A binder for this site on bacterial 3-hydroxybutyryl-CoA dehydrogenase faces two kinds of chemistry at once. Methionines, leucines, isoleucines and prolines form an oily surface, while lysines and arginines place positive charge around it. Covering the first releases water, but covering the second without offering polar partners has a cost.

Target sequence: MEVKKILVVGAGTMGHGIAQLVAQQGFEAYLVDREKEIVEKAFLKIKEGLMKRVEKGKISKEEAEKVLEKITVGTDMETFADADFVIEAVFEDVEVKKKVFEKLDKIFEPEVVLATNTTACSISEIATATRNRKRVIGMHFFNPPVIMKLVEIIPGLETDETTVEKTKAMALMLDKTPVVTKIETPAGIVSRVLAALLNEAVVVYSEGVADAKDIDTAMKLGANLPMGPLELIDMIGVDIHLAKTETLYREYGDPRYRPPYILKKMVKAGHLGRKTGRGFYIYEQ

Starting minibinder: MRLADMTPAQLRAERARAREALRALLRWLAGADALDLFDDYLDDIEDDADDGDDDEVIDDYYDLITDLVYPGDGERARRARRARRRR

Structure prediction before any mutation:
Amino acid sequence: MEVKKILVVGAGTMGHGIAQLVAQQGFEAYLVDREKEIVEKAFLKIKEGLMKRVEKGKISKEEAEKVLEKITVGTDMETFADADFVIEAVFEDVEVKKKVFEKLDKIFEPEVVLATNTTACSISEIATATRNRKRVIGMHFFNPPVIMKLVEIIPGLETDETTVEKTKAMALMLDKTPVVTKIETPAGIVSRVLAALLNEAVVVYSEGVADAKDIDTAMKLGANLPMGPLELIDMIGVDIHLAKTETLYREYGDPRYRPPYILKKMVKAGHLGRKTGRGFYIYEQ
Amino acid sequence: MRLADMTPAQLRAERARAREALRALLRWLAGADALDLFDDYLDDIEDDADDGDDDEVIDDYYDLITDLVYPGDGERARRARRARRRR
């Protein structure tokens, strides 16, 4: 497979970050969003960021201009029908993504991989919107895409081995380390393992083993974590963590994912963490 | 204390704390060699904010922290906050 032109659909934070990454790695990047204002703002953000690096002497003006010349923006996916690889990063709603994939399926020849950056939607369900489901695959970048080294590659039920191989090769060409899951699972690998780690810290807290400060100190010094898990939940939001653990509990039906009741009480009481001034800690000052 | 109740000095201190937390997570996840690119990324967030909008920068930092652990959830929270403000 020789890939030279990559279409990124959706010009939000992930989409324009992926488009910048694509261009920086020497490919032609097509960036599309239905909203003209959004895609134009996305291009301006890429340009301004690169020019700031020029001003700081970190890259030359010629280097920045070469990257920008590789980015073409538009509002109509059909304009970019010559793309060799497609990465969808639109709004995280399965019905929206299915409509996009229905169109992509009609535009692109069967050998073109149709990848989605989805974090929560089923790859298999998105693929039902296409006639050629074998080429539909998850290719999950981490925010910010230009910095984060990992790409999770998530085949759907019908994704073929050739599509997996092409997607893995694409990740490597983007200077990323691909990790391929054997099956699609809720929350993938990273989020699922981290959610379990954070939730177990809440269990330990709820059992009265130690106060929040001591639990967090133990994890920082005992496991070399960059911050304690309870402090991290307070930065994320107790409500967001609770919602994630409830989703895992529903999807697996396994009591090990059951959120400790204290999380529900904290949310009902408005103790959501840093954003409310109180969570597992009180943030007075 | 909610961000809305903080003085400008308290907001600046909170912004610095959120930035340091985010840098620590990124060093852990992406390695020390990525910190230069990451600092430029964080500087862009701060430069995009209007003067006196420390609370917006803090929210953006918390959203990125959320996205590092639960991808997509930080962006959803950001969109919800901005939709409420436009009303």

Every structure here is computed, and every binding outcome is inferred from those models rather than measured.

The binder has 87 residues and four helices. Helices 1 and 3 lie against the oily surface, the acidic helix 2 faces target K52, R53, K56 and K58, and the loop after helix 3 reaches target H140 and H241. Each mutant is made from, and compared with, the best design so far, called the parent.

## Mutant 1

Problem: What does E14D+D44F+I65F+E75D, one substitution in each helix, do to binding?

Solution: It is predicted to be very harmful. Binder D14 keeps the salt bridge to target R274, and position 75 had little contact to lose. F44 gives up a salt bridge to target K52 and rests against K45, E48 and G49. F65 spreads from target M235 onto M227, L232 and I236. Lost charge pairing or crowding could be responsible, but the effects cannot be separated.

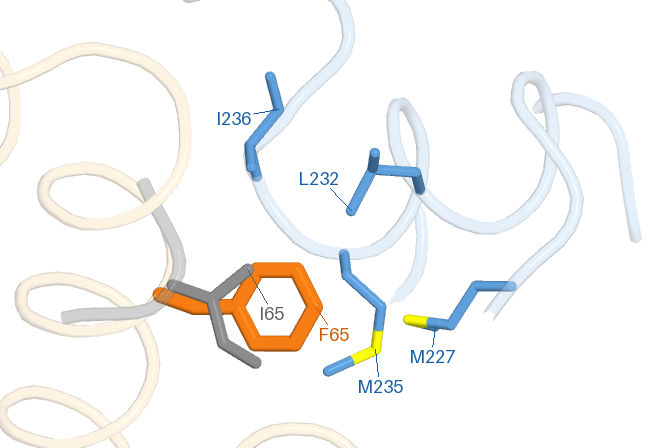
I65F beside target M227, L232, M235 and I236, with the old side chain gray, the new one orange and target residues blue. Dashes in these pictures mark polar contacts in a single prediction; the text follows the consensus of the predictions, so the two can differ.

## Mutant 2

Problem: How does L64S, a small polar replacement in helix 3, fare?

Solution: The substitution is predicted to be harmless, and the parent stays. Leucine rests against target N143, whereas serine finds no lasting partner. That pairing of an oily side chain with a polar amide probably contributes little.

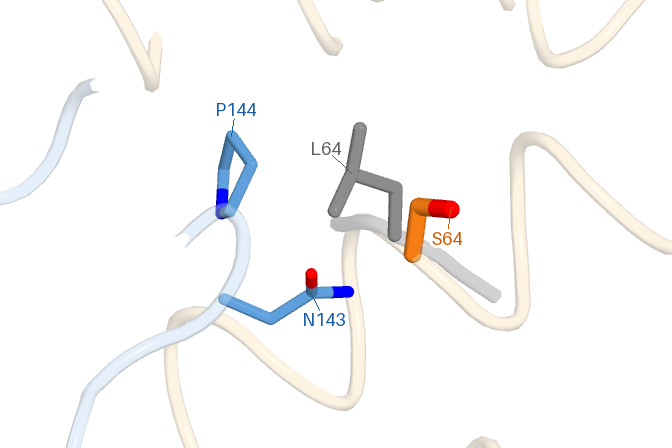
L64S with target N143 and P144.

## Mutant 3

Problem: What follows when L37F puts an aromatic ring on helix 2?

Solution: The computed effect is neutral, and the mutant is not kept. Phenylalanine retains leucine's contact with target I147 and adds R53 and V146. There seems to be room for a ring, but touching more surface brings no clear gain.

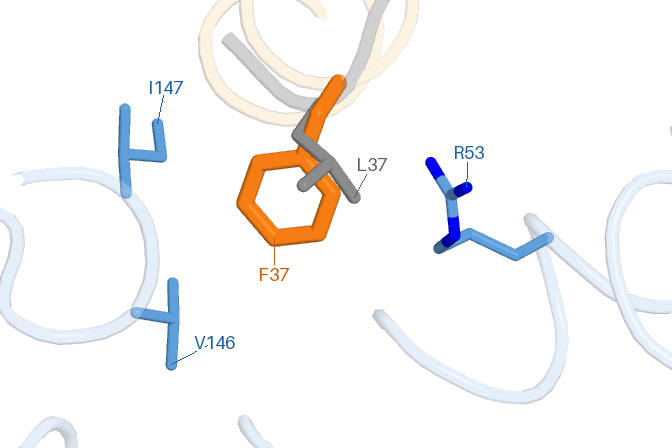
L37F beside target R53, V146 and I147.

## Mutant 4

Problem: L25N changes polarity in helix 1 with little change in size. What is the effect?

Solution: It is computed to be unfavorable. Leucine sits against target M227, while asparagine only grazes P226, M227 and L232. An amide probably sheds water here without finding hydrogen bonds to compensate.

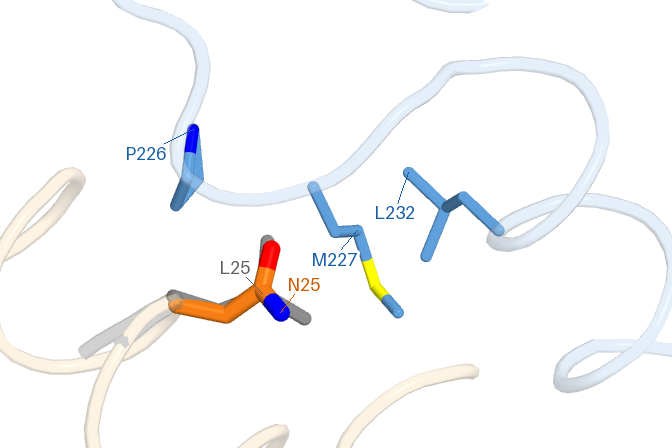
L25N with target P226, M227 and L232.

## Mutant 5

Problem: How does L25I+W28L+A30F+Y70N, in helix 1 and the loop after helix 3, compare with the parent?

Solution: This set is predicted to be severely harmful. The binder can no longer be placed reliably, so its new contacts are unknown. In the parent, L25 meets target M227, W28 covers target L225 and P226, and A30 is barely involved. Binder Y70 lies among target A195, I236, H241 and K244, hydrogen bonding to H241. Removing both aromatic side chains is a plausible cause, although no substitution is isolated.

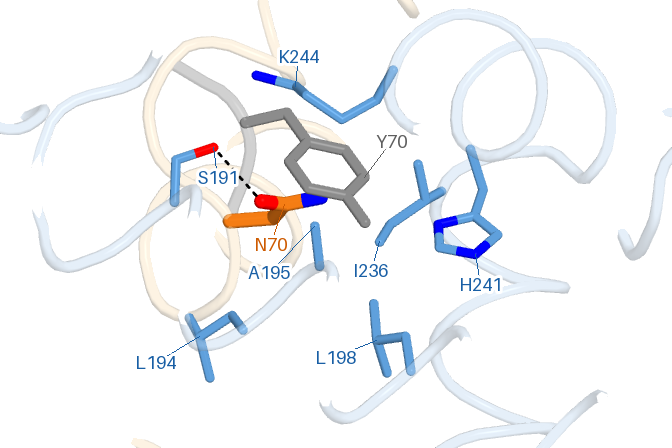
Y70N with target S191, L194, A195, L198, I236, H241 and K244.

## Mutant 6

Problem: Does enlarging a helix 1 side chain through A21L matter?

Solution: A21L is predicted to be harmless but is not carried forward. Alanine already touches target M235, and leucine reaches M227 as well. These flexible methionines may accommodate the bulk without rewarding it.

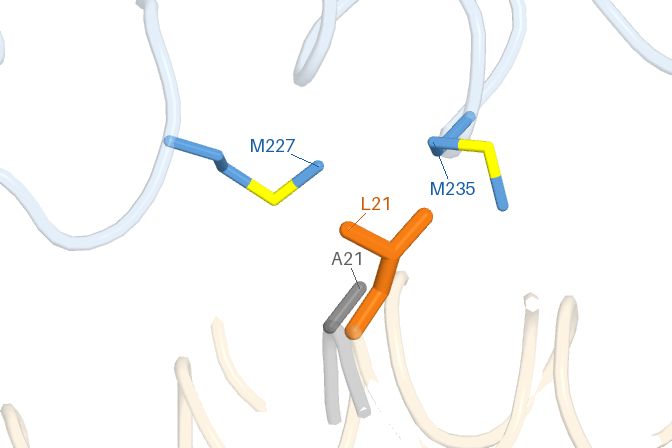
A21L beside target M227 and M235.

## Mutant 7

Problem: What comes of R2A+Y62F+I65V+L68F, in the N-terminal loop and helix 3?

Solution: The combination is computed to be unfavorable. Binder A2 still meets target T276, and binder V65 still meets target M235. F62 stays against target M235 and R274 but lacks the hydroxyl, and the hydrogen bond to R274 disappears. F68 trades leucine's packing against target M148 for glancing contacts. Either loss, or the smaller side chain at 65, might contribute.

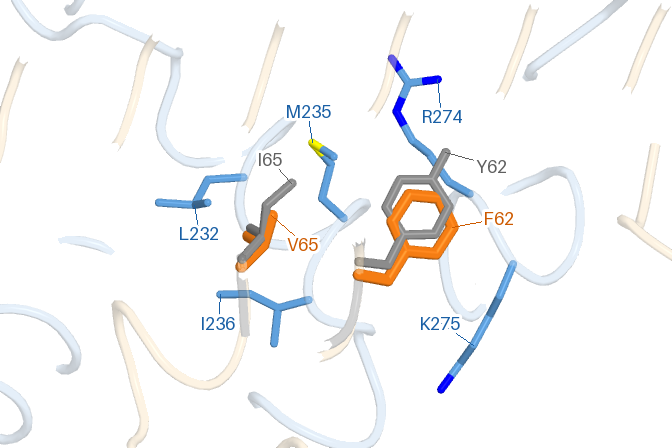
Y62F+I65V with target L232, M235, I236, R274 and K275.

## Mutant 8

Problem: D67Y exchanges an acid for an aromatic ring in helix 3. How does the design respond?

Solution: The exchange is predicted to be harmful. Both side chains only brush target N143, so local contacts do not explain it. Elsewhere, binder L29 and F38 lose target M148 and P144 respectively, and binder P71 loses its backbone hydrogen bond to target T119. The binder may have shifted.

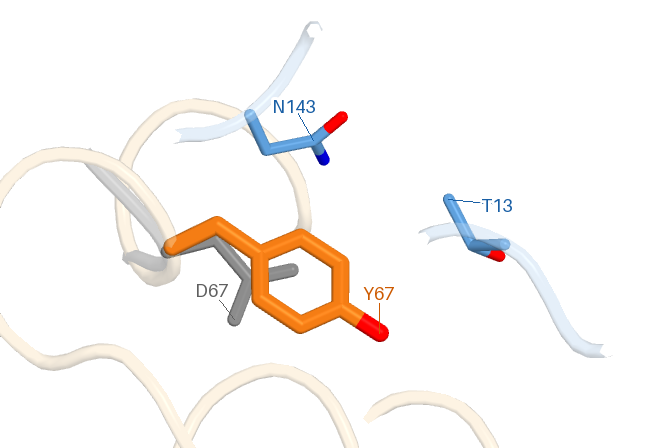
D67Y with target T13 and N143.

## Mutant 9

Problem: What happens when L26M replaces a branched side chain in helix 1 with an unbranched one?

Solution: L26M is predicted to be helpful, and this mutant becomes the parent. Leucine contacts target M148, while methionine reaches both I147 and M148. Its length and flexibility may fit this oily patch better. Other contacts rearrange too: binder L68 leaves target M148, and binder Y62 exchanges target M235 for K275.

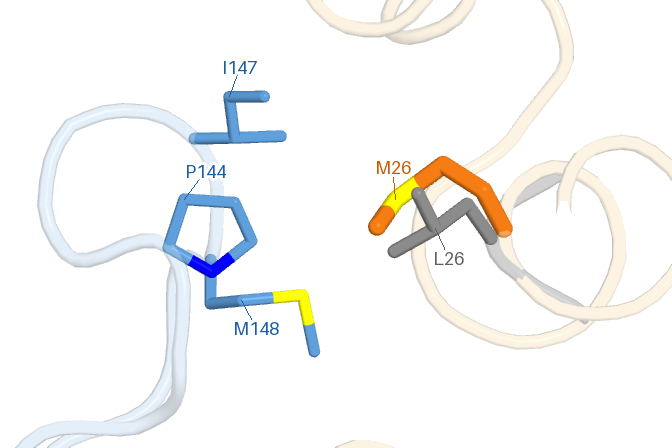
L26M beside target P144, I147 and M148.

## Mutant 10

Problem: M1V+V69I+D73E+R87Q alters both chain ends and helices 3 and 4. What is the result?

Solution: The set is computed to be favorable, and all four substitutions pass into the new parent. Binder V1 keeps the backbone hydrogen bond with target Y283 and adds contact with E284 and Q285. I69 meets target L194, L232 and I236, as valine does, perhaps filling the space more fully. E73 loses the salt bridge to target K244 and merely skims I240, while position 87 remains without a steady partner. Better packing at 1 or 69 is plausible, but neither can claim the credit alone.

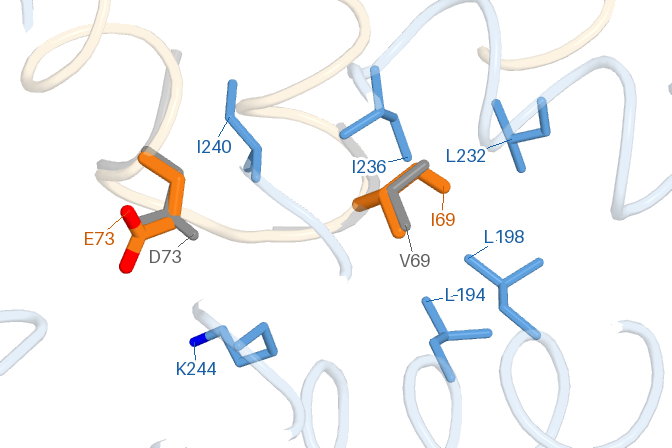
V69I+D73E with target L194, L198, L232, I236, I240 and K244.

## Mutant 11

Problem: How does E14F+L37N+L68A+R79N, spread over all four helices, fare?

Solution: It is computed to be strongly unfavorable. Binder F14 still touches target R274 but cannot form glutamate's salt bridge. N37 loses target R53 and sets a polar group against I147. N79 loses arginine's contact with target F91, and position 68 is marginal before and after. Losses in several regions may add up, despite new polar contacts elsewhere.

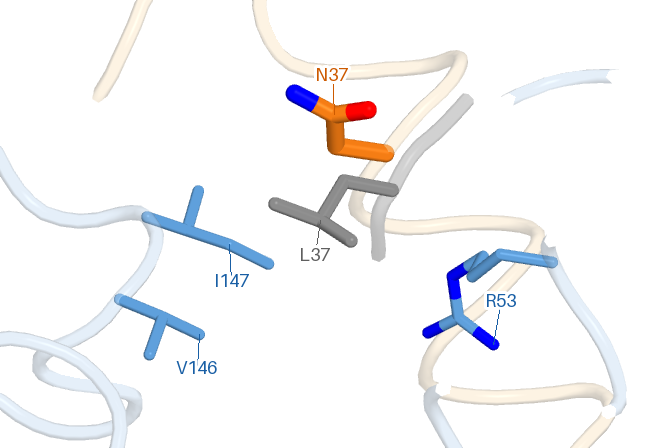
L37N beside target R53, V146 and I147.

## Mutant 12

Problem: What does R2A do by itself in the N-terminal loop?

Solution: Alone, it is predicted to be harmless, and the parent is retained. Alanine touches target T276 just as arginine does, so the long charged side chain seems dispensable. This points toward the helix 3 substitutions as the trouble in mutant 7, although that mutant has a different parent.

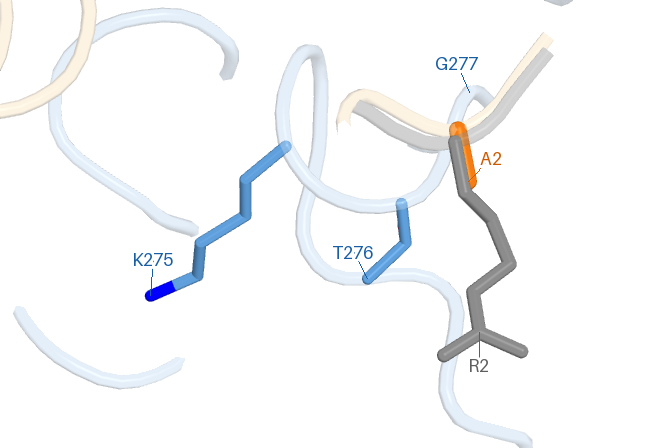
R2A with target K275, T276 and G277.

## Mutant 13

Problem: What is the effect of A30Y+L37E+D48S+E73D, in helices 1, 2 and 4?

Solution: Together they are predicted to be harmful. Several changes look attractive: binder Y30 gains target M148 and K149, S48 removes a like charge near target E48, and D73 restores the salt bridge to target K244. However, binder E37 loses target R53 and places a charge against oily I147, while neighboring binder D36 loses its salt bridge to R53. Position 37 is a reasonable suspect, though an unproven one.

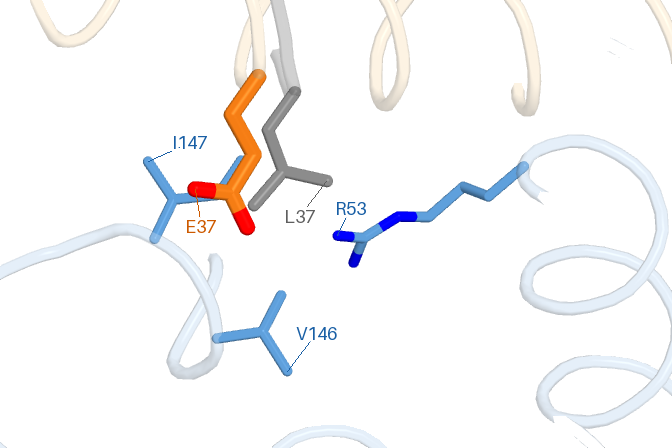
L37E beside target R53, V146 and I147.

## Mutant 14

Problem: D47K reverses a charge on helix 2. What follows?

Solution: The reversal is computed to be neutral and is not adopted. Aspartate pairs with target K52, whereas lysine pairs with target E48. Having both charges nearby probably lets this position switch partners. Binder D40 and D43 also lose salt bridges to target K58 and K56 respectively, without an evident net cost.

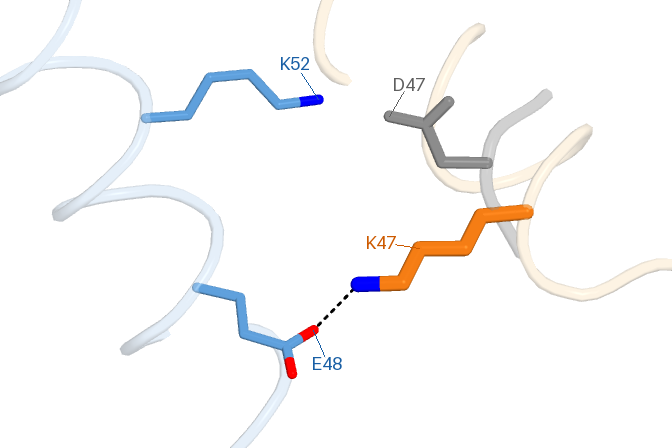
D47K with target E48 and K52.

## Mutant 15

Problem: How does A18L+Y62L+I69V+P71G, in helix 1, helix 3 and the following loop, compare with the parent?

Solution: This mutant is computed to be unfavorable. Binder L18 gains firmer contact with target M235, but L62 loses target R274 and K275, and V69 loses target L194. G71 replaces proline's packing against target H140 and F142 with a backbone hydrogen bond to H140. Thinner packing and a looser loop may outweigh the gains.

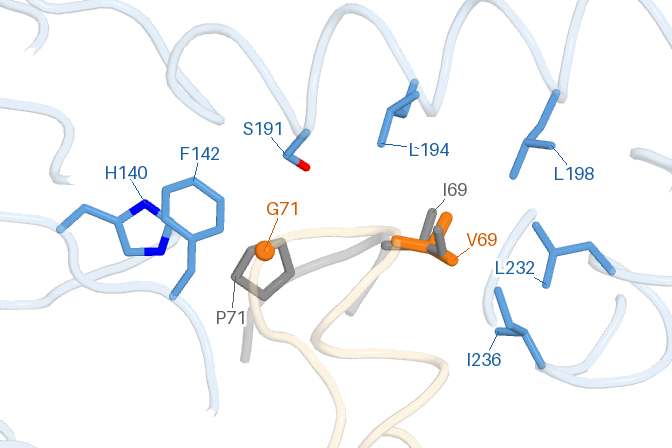
I69V+P71G with target H140, F142, S191, L194, L198, L232 and I236.

## What the target asks of a binder

The best design overall is mutant 10, which carries M1V+L26M+V69I+D73E+R87Q relative to the start and has a confidently predicted interface.

Final sequence: VRLADMTPAQLRAERARAREALRALMRWLAGADALDLFDDYLDDIEDDADDGDDDEVIDDYYDLITDLIYPGEGERARRARRARRRQ

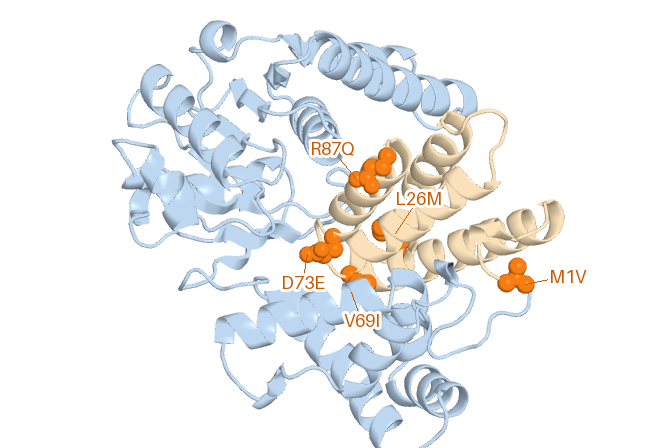
The final complex, with the target pale blue, the binder pale orange and side chains that differ from the start as orange spheres.

The predictions favor well-fitted nonpolar side chains over the oily surface. The clearest evidence supports binder L25 against target M227 and binder M26 against target M148. Combined substitutions suggest, less firmly, keeping binder W28, a nonpolar residue at 37, isoleucines at 65 and 69, and Y70 and P71 in the loop.

Around that core, the favored models place binder E14 and Y62 beside target R274, and binder D36, D40 and D44 toward the basic patch from target K52 to K58. Binder positions 2, 21, 47 and 64 tolerate the replacements tried.

The predictions argue against asparagine at binder position 25 and tyrosine at 67, and more tentatively against polar residues at 37, phenylalanine at 44 or 65, and smaller replacements for the interface rings. Extra contact alone does not reliably improve predicted binding, so each side chain should match the shape and polarity of the patch it faces.